# Side-chain substitutions in a nanobody against a glyoxalase-like enzyme

The target is an enzyme related to lactoylglutathione lyase, from Pseudomonadota, and the sequence used here may be a single domain of it. The modelled binding site consists mostly of β-strands and loops, with a mix of hydrophobic, polar and charged residues.

Target sequence: MPRLRHFAIVVRDLDRMTEFYKSVFGLEFIDSETIGTGTANYLSDGVVNLALLHFSDKSEEELDRMAGLNHFGIQVDDVAEYEKRVEAAGGRFFFELTGSKKGNAERKYKDPEGVVFDISAHGWVGTDGRIEPSE

The binder is a nanobody (VHH), starting from this sequence: EVQLVESGGGLVQPGGSLTLSCAASGFTFSSYIMAWYRQAPGKKRELVAYITPDGDTYYMKSVKGRFTISRDNAKNSVYLQMNSLRAEDTAVYYCAAAHPLKNEAYWGQGTLVTVSS

Predicted complex (target, then binder):
């Protein structure tokens, strides 16, 4: 059964906003990941992963325009099956990093109105649905 | 404005070689994963190879050992050296730039590679 598991938001100040969600709502800091000039801090309530994203190659003005919801992620038990369902319903492939050694999101799609989402079989760190990827 | 412009495609005999080039502009090239995808007629677009900002590479199984991806951050360019070409390598090859955390991907218009006797 598909589960909403992941939300990613762009923030201007990664450390400050990480502390905000920890102190206000008691979300747990799980892990951090950097790809190029982008850094994600992963927070979780044990069910859902909230990623706070910051991009060091962007000006404050650019980050202000990017601030807010960036994408979301759905955990499924069969990525190939749900890819077929997405395409049949008017969604389309956006991009893929299959074989990424950093364990980044596997496949991204756009819904019929262009909203980006991830599909993952292993889910996201800190969630109760997480299945650790095999080496 | 973001642009990815591929060049170097053409007709080549089996066993031959080609070098594809992609010139990029309009984004911070050094911070993006650069990739080559290909699409044969009637088939889905497939990932051929990528190279990370740190120089780590990935190759699809059927091209590993025959193709080499490289990048030159000073020239904002990515290359695909294709050796020992086979008929099944015939496709339109697309340059792409992606950042999975930024949820950004850019695509070139493609360059045709035909491998035929």
């Amino acid at each position: 059964m598909p589960r909403l598991r992941h939300f990613a938001i762009v923030v201007r100040d990664l450390d400050r906003m990480t502390e905000f969600y920890k102190s206000v709502f008691g979300l747990e800091f799980i892990d951090s990941e950097t790809i190029g000039t982008g850094t994600a801090n992963y927070l979780s309530d044990g069910v859902v992963n909230l990623a706070l994203l910051h991009f060091s190659d962007k000006s404050e003005e650019e980050l202000d325009r990017m601030a807010g919801l960036n994408h979301f992620g759905i955990q499924v038990d069969d990525v190939a099956e749900y890819e077929k369902r997405v395409e049949a319903a008017g969604g389309r492939f956006f991009f893929e990093l299959t074989g990424s050694k950093k364990g980044n999101a596997e496949r991204k799609y756009k819904d019929p109105e262009g909203v980006v989402f991830d599909i993952s079989a292993h889910g996201w760190v800190g969630t109760d649905g997480r299945i650790e990827p095999s080496e | 404005e973001v642009q990815l412009v591929e060049s170097g495609g053409g007709l080549v005999q089996p066993g031959g070689s080609l070098t594809l080039s992609c010139a990029a502009s309009g984004f911070t090239f050094s911070s993006y994963i650069m990739a080559w995808y290909r699409q044969a007629p009637g088939k889905k677009r497939e990932l051929v190879a990528y190279i990370t900002p740190d120089g780590d590479t990935y190759y699809m199984k059927s091209v590993k050992g025959r193709f080499t991806i490289s990048r030159d951050n000073a020239k904002n360019s990515v290359y695909l050296q294709m050796n020992s070409l086979r008929a099944e390598d015939t496709a339109v090859y697309y340059c792409a730039a992606a950042h999975p955390l930024k949820n950004e991907a850019y695509w070139g218009q493609g360059t045709l590679v035909t491998v035929s006797s």

All structures here are modelled, and every effect on binding comes from a computed assessment of the interface rather than from a measurement. Each trial makes one substitution in the baseline, meaning the best design so far. Residues are numbered sequentially along each chain, without an antibody numbering scheme.

## 1. His99Arg

His99Arg, in CDR3, is predicted to bind far worse than the starting design. His99 rests against target Ile35 and hydrogen bonds to its backbone, whereas the arginine variant has no reliable binding pose. A long, charged side chain may be a poor fit this close to the target's main chain.

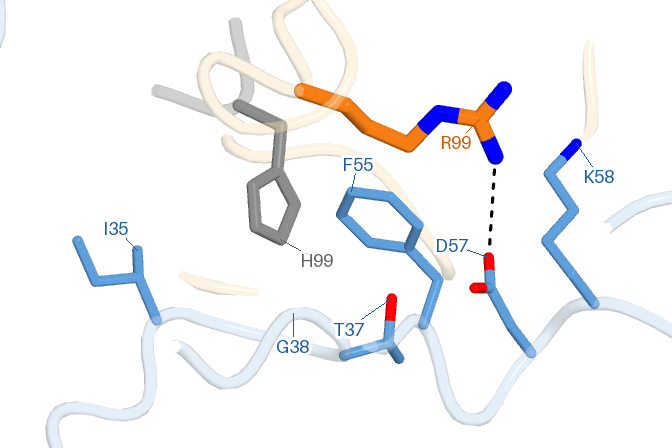
His99Arg, with the old side chain in gray, the new one in orange and target residues, including Ile35, Thr37 and Phe55, in blue. These views use one predicted model apiece and draw its polar contacts as dashes; the text goes by what most predictions agree on, which may be fewer bonds.

## 2. Asp54Tyr

The CDR2 substitution Asp54Tyr ranks worse than the baseline. Asp54 makes no consistent contact with the target, yet with tyrosine in its place the complex can no longer be modelled with confidence. The contacts do not explain the loss.

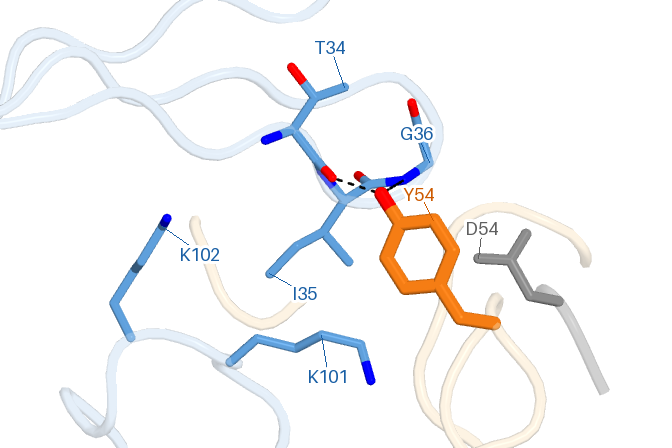
Asp54Tyr, shown with target Thr34, Ile35, Gly36, Lys101 and Lys102.

## 3. Asp54Thr

Predicted affinity is also lower with Asp54Thr, and the pose is again uncertain. Since both a large aromatic and a small polar residue do poorly, aspartate may matter to the nanobody itself. It often stabilizes tight turns and could be helping to shape CDR2, though that is an inference.

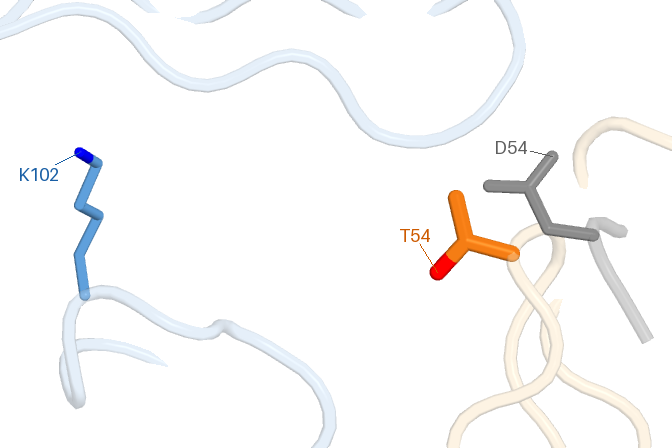
Asp54Thr, shown with target Lys102.

## 4. Asn103Phe

With Asn103Phe in CDR3, the modelled interaction gets weaker. Asn103 hydrogen bonds to the backbone of target Asn70 and touches target His71 and Val116. The variant has no dependable pose, but a phenyl ring cannot make that hydrogen bond and may also be too large for the space.

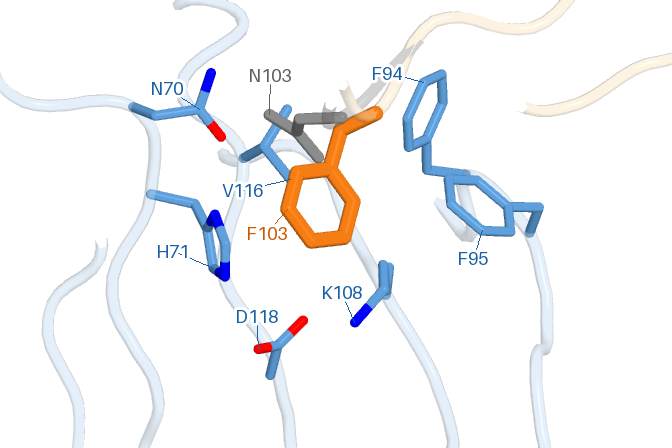
Asn103Phe among target residues including Asn70, His71, Phe94 and Val116.

## 5. His99Asn

His99Asn ranks about the same as the baseline, so histidine stays. Asparagine keeps the hydrogen bond to the backbone of target Ile35 but no longer packs against that residue, which binder Ile33 now touches. Two other CDR3 contacts drop out: Leu101 with target Phe55, and Lys102 with target Lys58. Set beside the arginine result, this suggests that position 99 needs a compact hydrogen-bonding group more than it needs a ring.

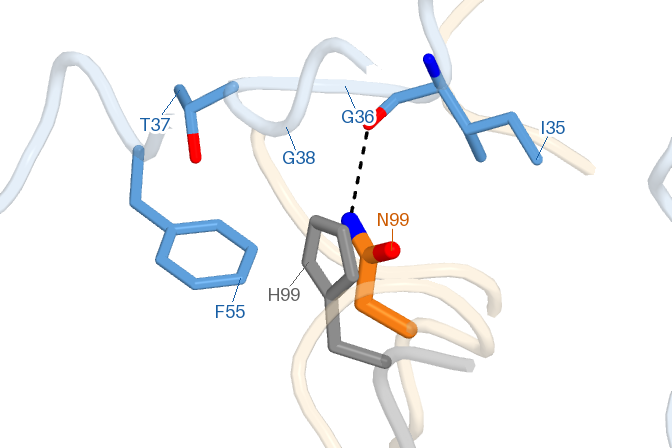
His99Asn beside target Ile35, Gly36, Thr37, Gly38 and Phe55.

## 6. Ala98Arg

Ala98Arg, near the start of CDR3, is computed to be strongly unfavorable. The alanine methyl group sits against target Phe95, and with arginine the nanobody cannot be placed confidently. The likely reason is that a snug, nonpolar contact leaves little room for a long side chain carrying a charge.

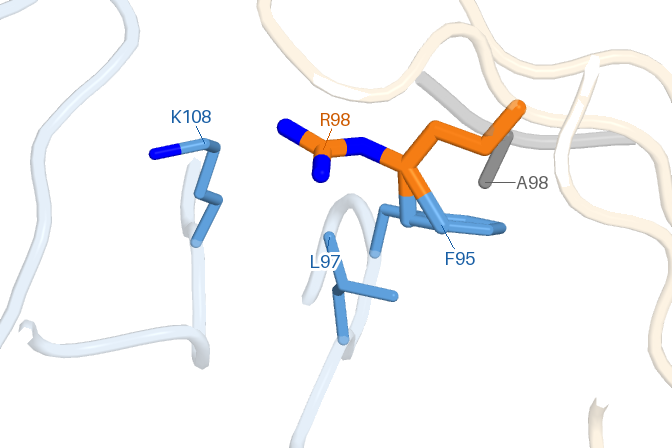
Ala98Arg with target Phe95, Leu97 and Lys108.

## 7. Ser31Pro

In CDR1, Ser31Pro is predicted to bind worse. Ser31 touches target Thr37, while the proline variant gives no trustworthy pose to compare. Proline restricts the backbone and removes its amide hydrogen, so it may disturb the shape of the loop.

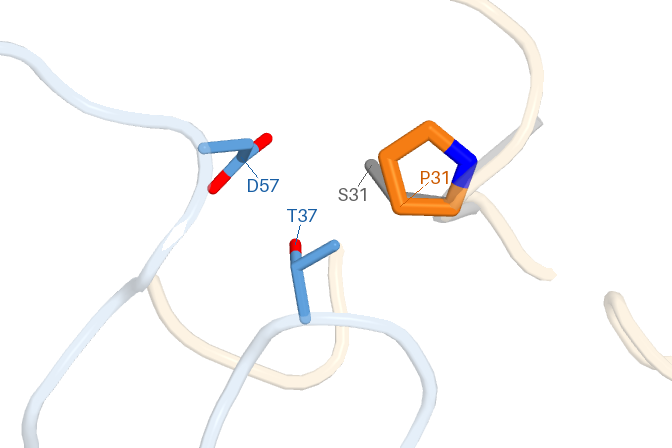
Ser31Pro, with the variant laid onto the earlier design's pose, near target Thr37 and Asp57.

## 8. Ser31Lys

Ser31Lys leaves predicted affinity essentially unchanged and is not carried forward. Lysine lies against target Thr37 as serine does, and elsewhere binder Trp107 picks up a contact with target Phe93. Position 31 apparently has room for a longer side chain, but the added length and positive charge bring no net benefit.

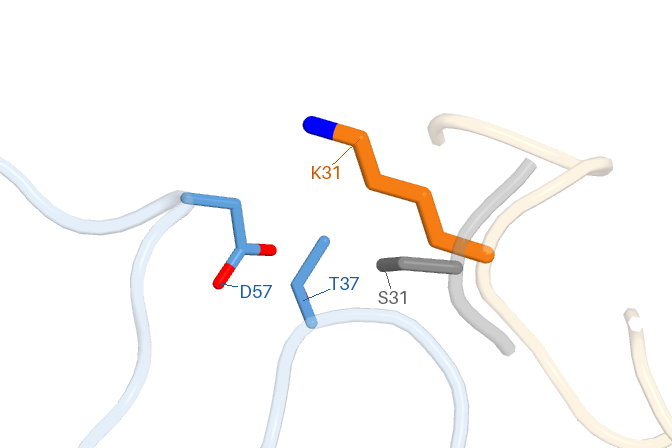
Ser31Lys with target Thr37 and Asp57.

## 9. Pro100Ser

The modelled interaction gets weaker with Pro100Ser. This CDR3 proline lies against target Phe95 and Leu97, and without it the binding pose becomes uncertain. Serine offers less nonpolar surface and makes a loop more flexible. Either could account for the loss, and this trial does not separate them.

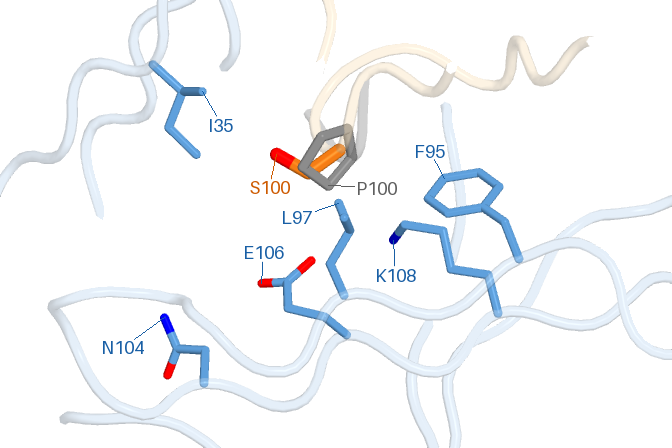
Pro100Ser with target residues including Ile35, Phe95 and Leu97.

## 10. Leu101His

Leu101His, also in CDR3, ranks level with the baseline, which is kept. Leucine reaches target Ile35, Gly38, Thr39, Ala40 and Phe55. Histidine retains Ala40 and Phe55 and adds Leu53, but gives up the rest. Elsewhere, binder Ile33 gains a contact with target Ile35, and binder Lys102 is no longer close to the like-charged target Lys58. A flat ring seems to fit here, with gains and losses roughly cancelling.

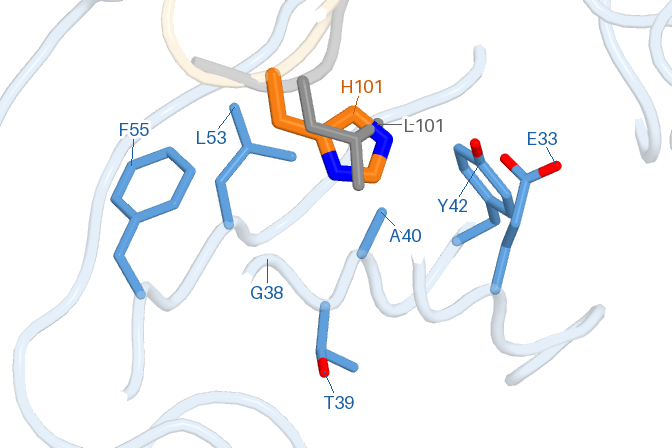
Leu101His among target residues including Ala40, Leu53 and Phe55.

## 11. Tyr50His

Tyr50His, in CDR2, is computed to be about neutral, so tyrosine remains. Tyr50 leans on target Leu97 and hydrogen bonds to the backbone of target Gly99. Histidine shifts to target Thr98, touching it and hydrogen bonding to both its side chain and its backbone. These look like two comparable ways of holding the same target loop, so an extra hydrogen bond need not mean an improvement.

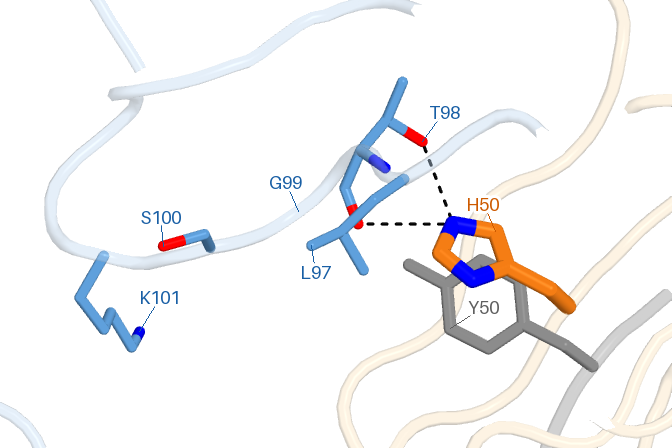
Tyr50His beside the target loop from Leu97 to Lys101.

## 12. Ser31Asp

Ser31Asp is predicted to bind better and becomes the baseline. Where serine only touches target Thr37, aspartate keeps that contact and adds hydrogen bonds to the threonine's side chain and backbone. Binder Ile33 also gains packing against target Ile35, while binder Lys102 loses its packing against target Lys58.

A carboxylate is well suited to accepting hydrogen bonds from a hydroxyl and a backbone amide. Those bonds probably explain the gain, since lysine at this position only touches Thr37 and makes no difference. They seem to outweigh the cost of bringing a negative charge near target Asp57.

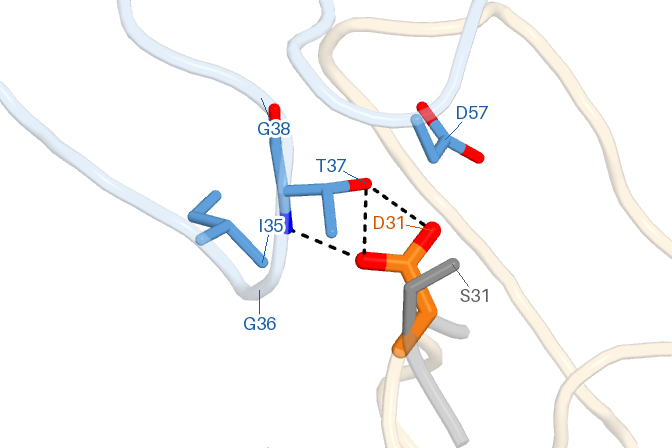
Ser31Asp with target Ile35, Gly36, Thr37, Gly38 and Asp57.

## 13. Asn103Arg

Added to the Asp31 baseline, Asn103Arg ranks far worse. In this baseline, Asn103 hydrogen bonds to both the backbone and the side chain of target Asn70 and rests against target Val116. The arginine variant yields no convincing pose. Arginine can donate hydrogen bonds, so polarity alone is apparently not enough. Together with the phenylalanine result, this points to a need for asparagine's short reach and geometry.

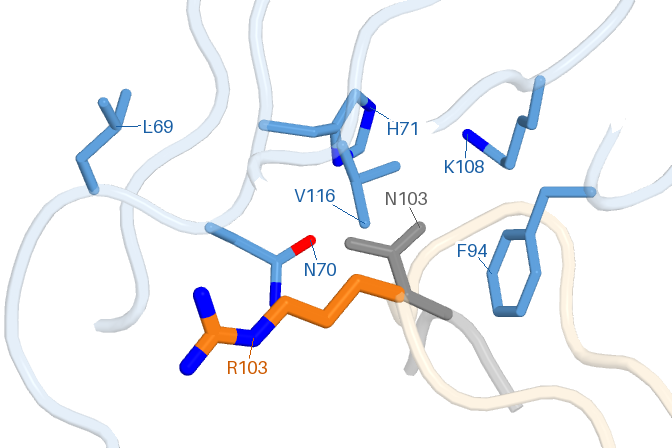
Asn103Arg among target residues including Asn70, His71, Lys108 and Val116.

## 14. Ala105Tyr

Predicted affinity is much lower with the CDR3 substitution Ala105Tyr. Alanine contacts target Phe94 and Phe95, and tyrosine keeps both while extending to target Lys108. Packing around target Phe95 also changes, as binder Pro100 loses its contact and framework Tyr37 gains one. The bulky ring may be pushing CDR3 out of its preferred fit, although the contacts alone do not account for so large a drop.

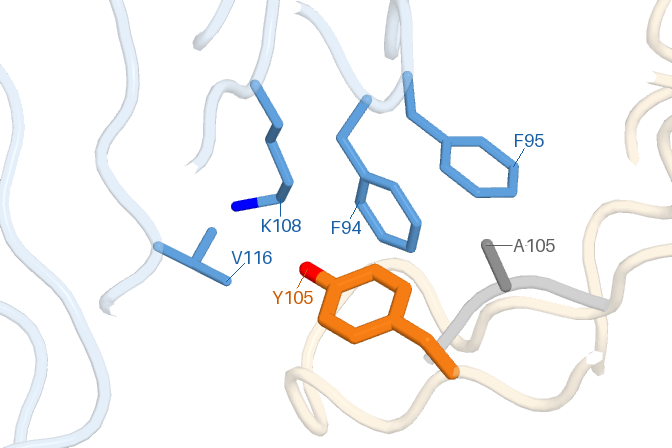
Ala105Tyr with target Phe94, Phe95, Lys108 and Val116.

## 15. Lys102Arg

Lys102Arg, in CDR3, is predicted to bind far worse. Both side chains hydrogen bond to target Thr37, lie against target Phe55 and form a salt bridge with target Asp57. Arginine, however, also brings its charge close to target Lys58. Two hydrogen bonds to the target backbone disappear as well, from binder Asp31 to Thr37 and from binder Tyr50 to Ser100.

Repulsion is unlikely to be the whole story, because the starting design's lysine is also near Lys58. The broader guanidinium group may shift the fit enough to spoil contacts made by other loops.

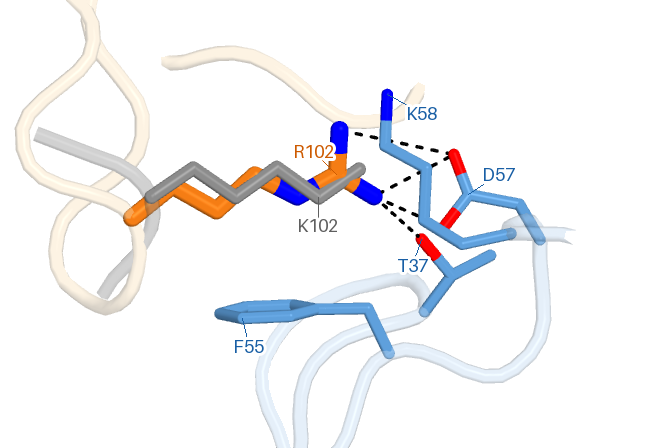
Binder Lys102Arg with target Thr37, Phe55, Asp57 and Lys58.

## 16. Leu101Phe

With Leu101Phe the modelled interaction gets stronger, and the substitution is kept alongside Asp31. Phenylalanine preserves leucine's contacts with target Ile35, Gly38, Thr39, Ala40 and Phe55, and extends to Glu33 and Leu53. Its backbone also hydrogen bonds to target Asn70, while binder Ala105 loses contact with target Phe94.

Histidine reaches Leu53 too, but at the expense of other contacts. The larger, nonpolar phenyl ring probably fills this patch on the target's strands more completely than either histidine or leucine.

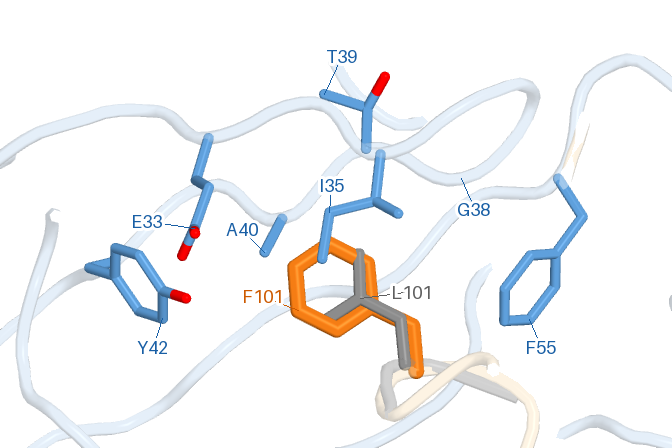
Leu101Phe among target residues including Glu33, Ile35, Ala40 and Phe55.

## The resulting design and what this target favors

The best design overall is Ser31Asp/Leu101Phe, which ranks far better than the start.

Final sequence: EVQLVESGGGLVQPGGSLTLSCAASGFTFSDYIMAWYRQAPGKKRELVAYITPDGDTYYMKSVKGRFTISRDNAKNSVYLQMNSLRAEDTAVYYCAAAHPFKNEAYWGQGTLVTVSS

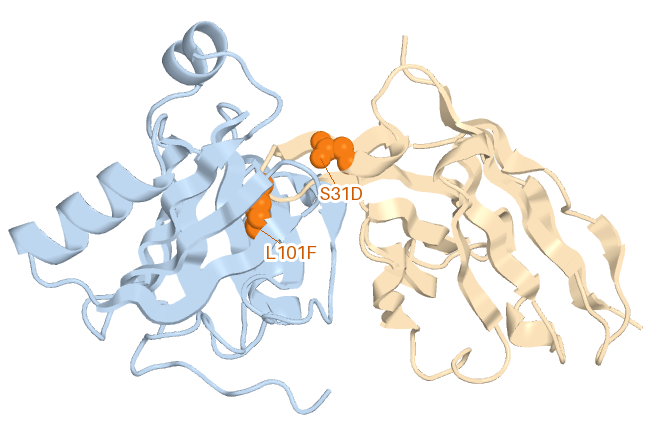
The whole final complex, with the target in pale blue, the binder in pale orange and the Ser31Asp/Leu101Phe side chains as orange spheres.

CDR3 carries most of the modelled interface. The predictions favor a large, nonpolar aromatic at binder position 101, covering target Ile35, Ala40, Leu53 and Phe55. Around target Phe95 they favor compact nonpolar residues, namely binder Ala98, Pro100 and Ala105.

Where the target offers its backbone for hydrogen bonding, short polar side chains do best: aspartate at 31 for target Thr37, histidine or asparagine at 99 for target Ile35, and asparagine at 103 for target Asn70. Lysine is preferred at 102, where it pairs with target Asp57. Position 50 accepts tyrosine or histidine against the target loop around Leu97, and binder Asp54 is worth keeping despite having no steady contact.

The predictions argue against arginine at 98, 99, 102 and 103, bulky aromatics at 103 and 105, proline at 31, serine at 100, and tyrosine or threonine at 54. Among the positions tried, only 101 rewards a large ring, and elsewhere the models mostly favor a close fit and well-placed hydrogen bonds.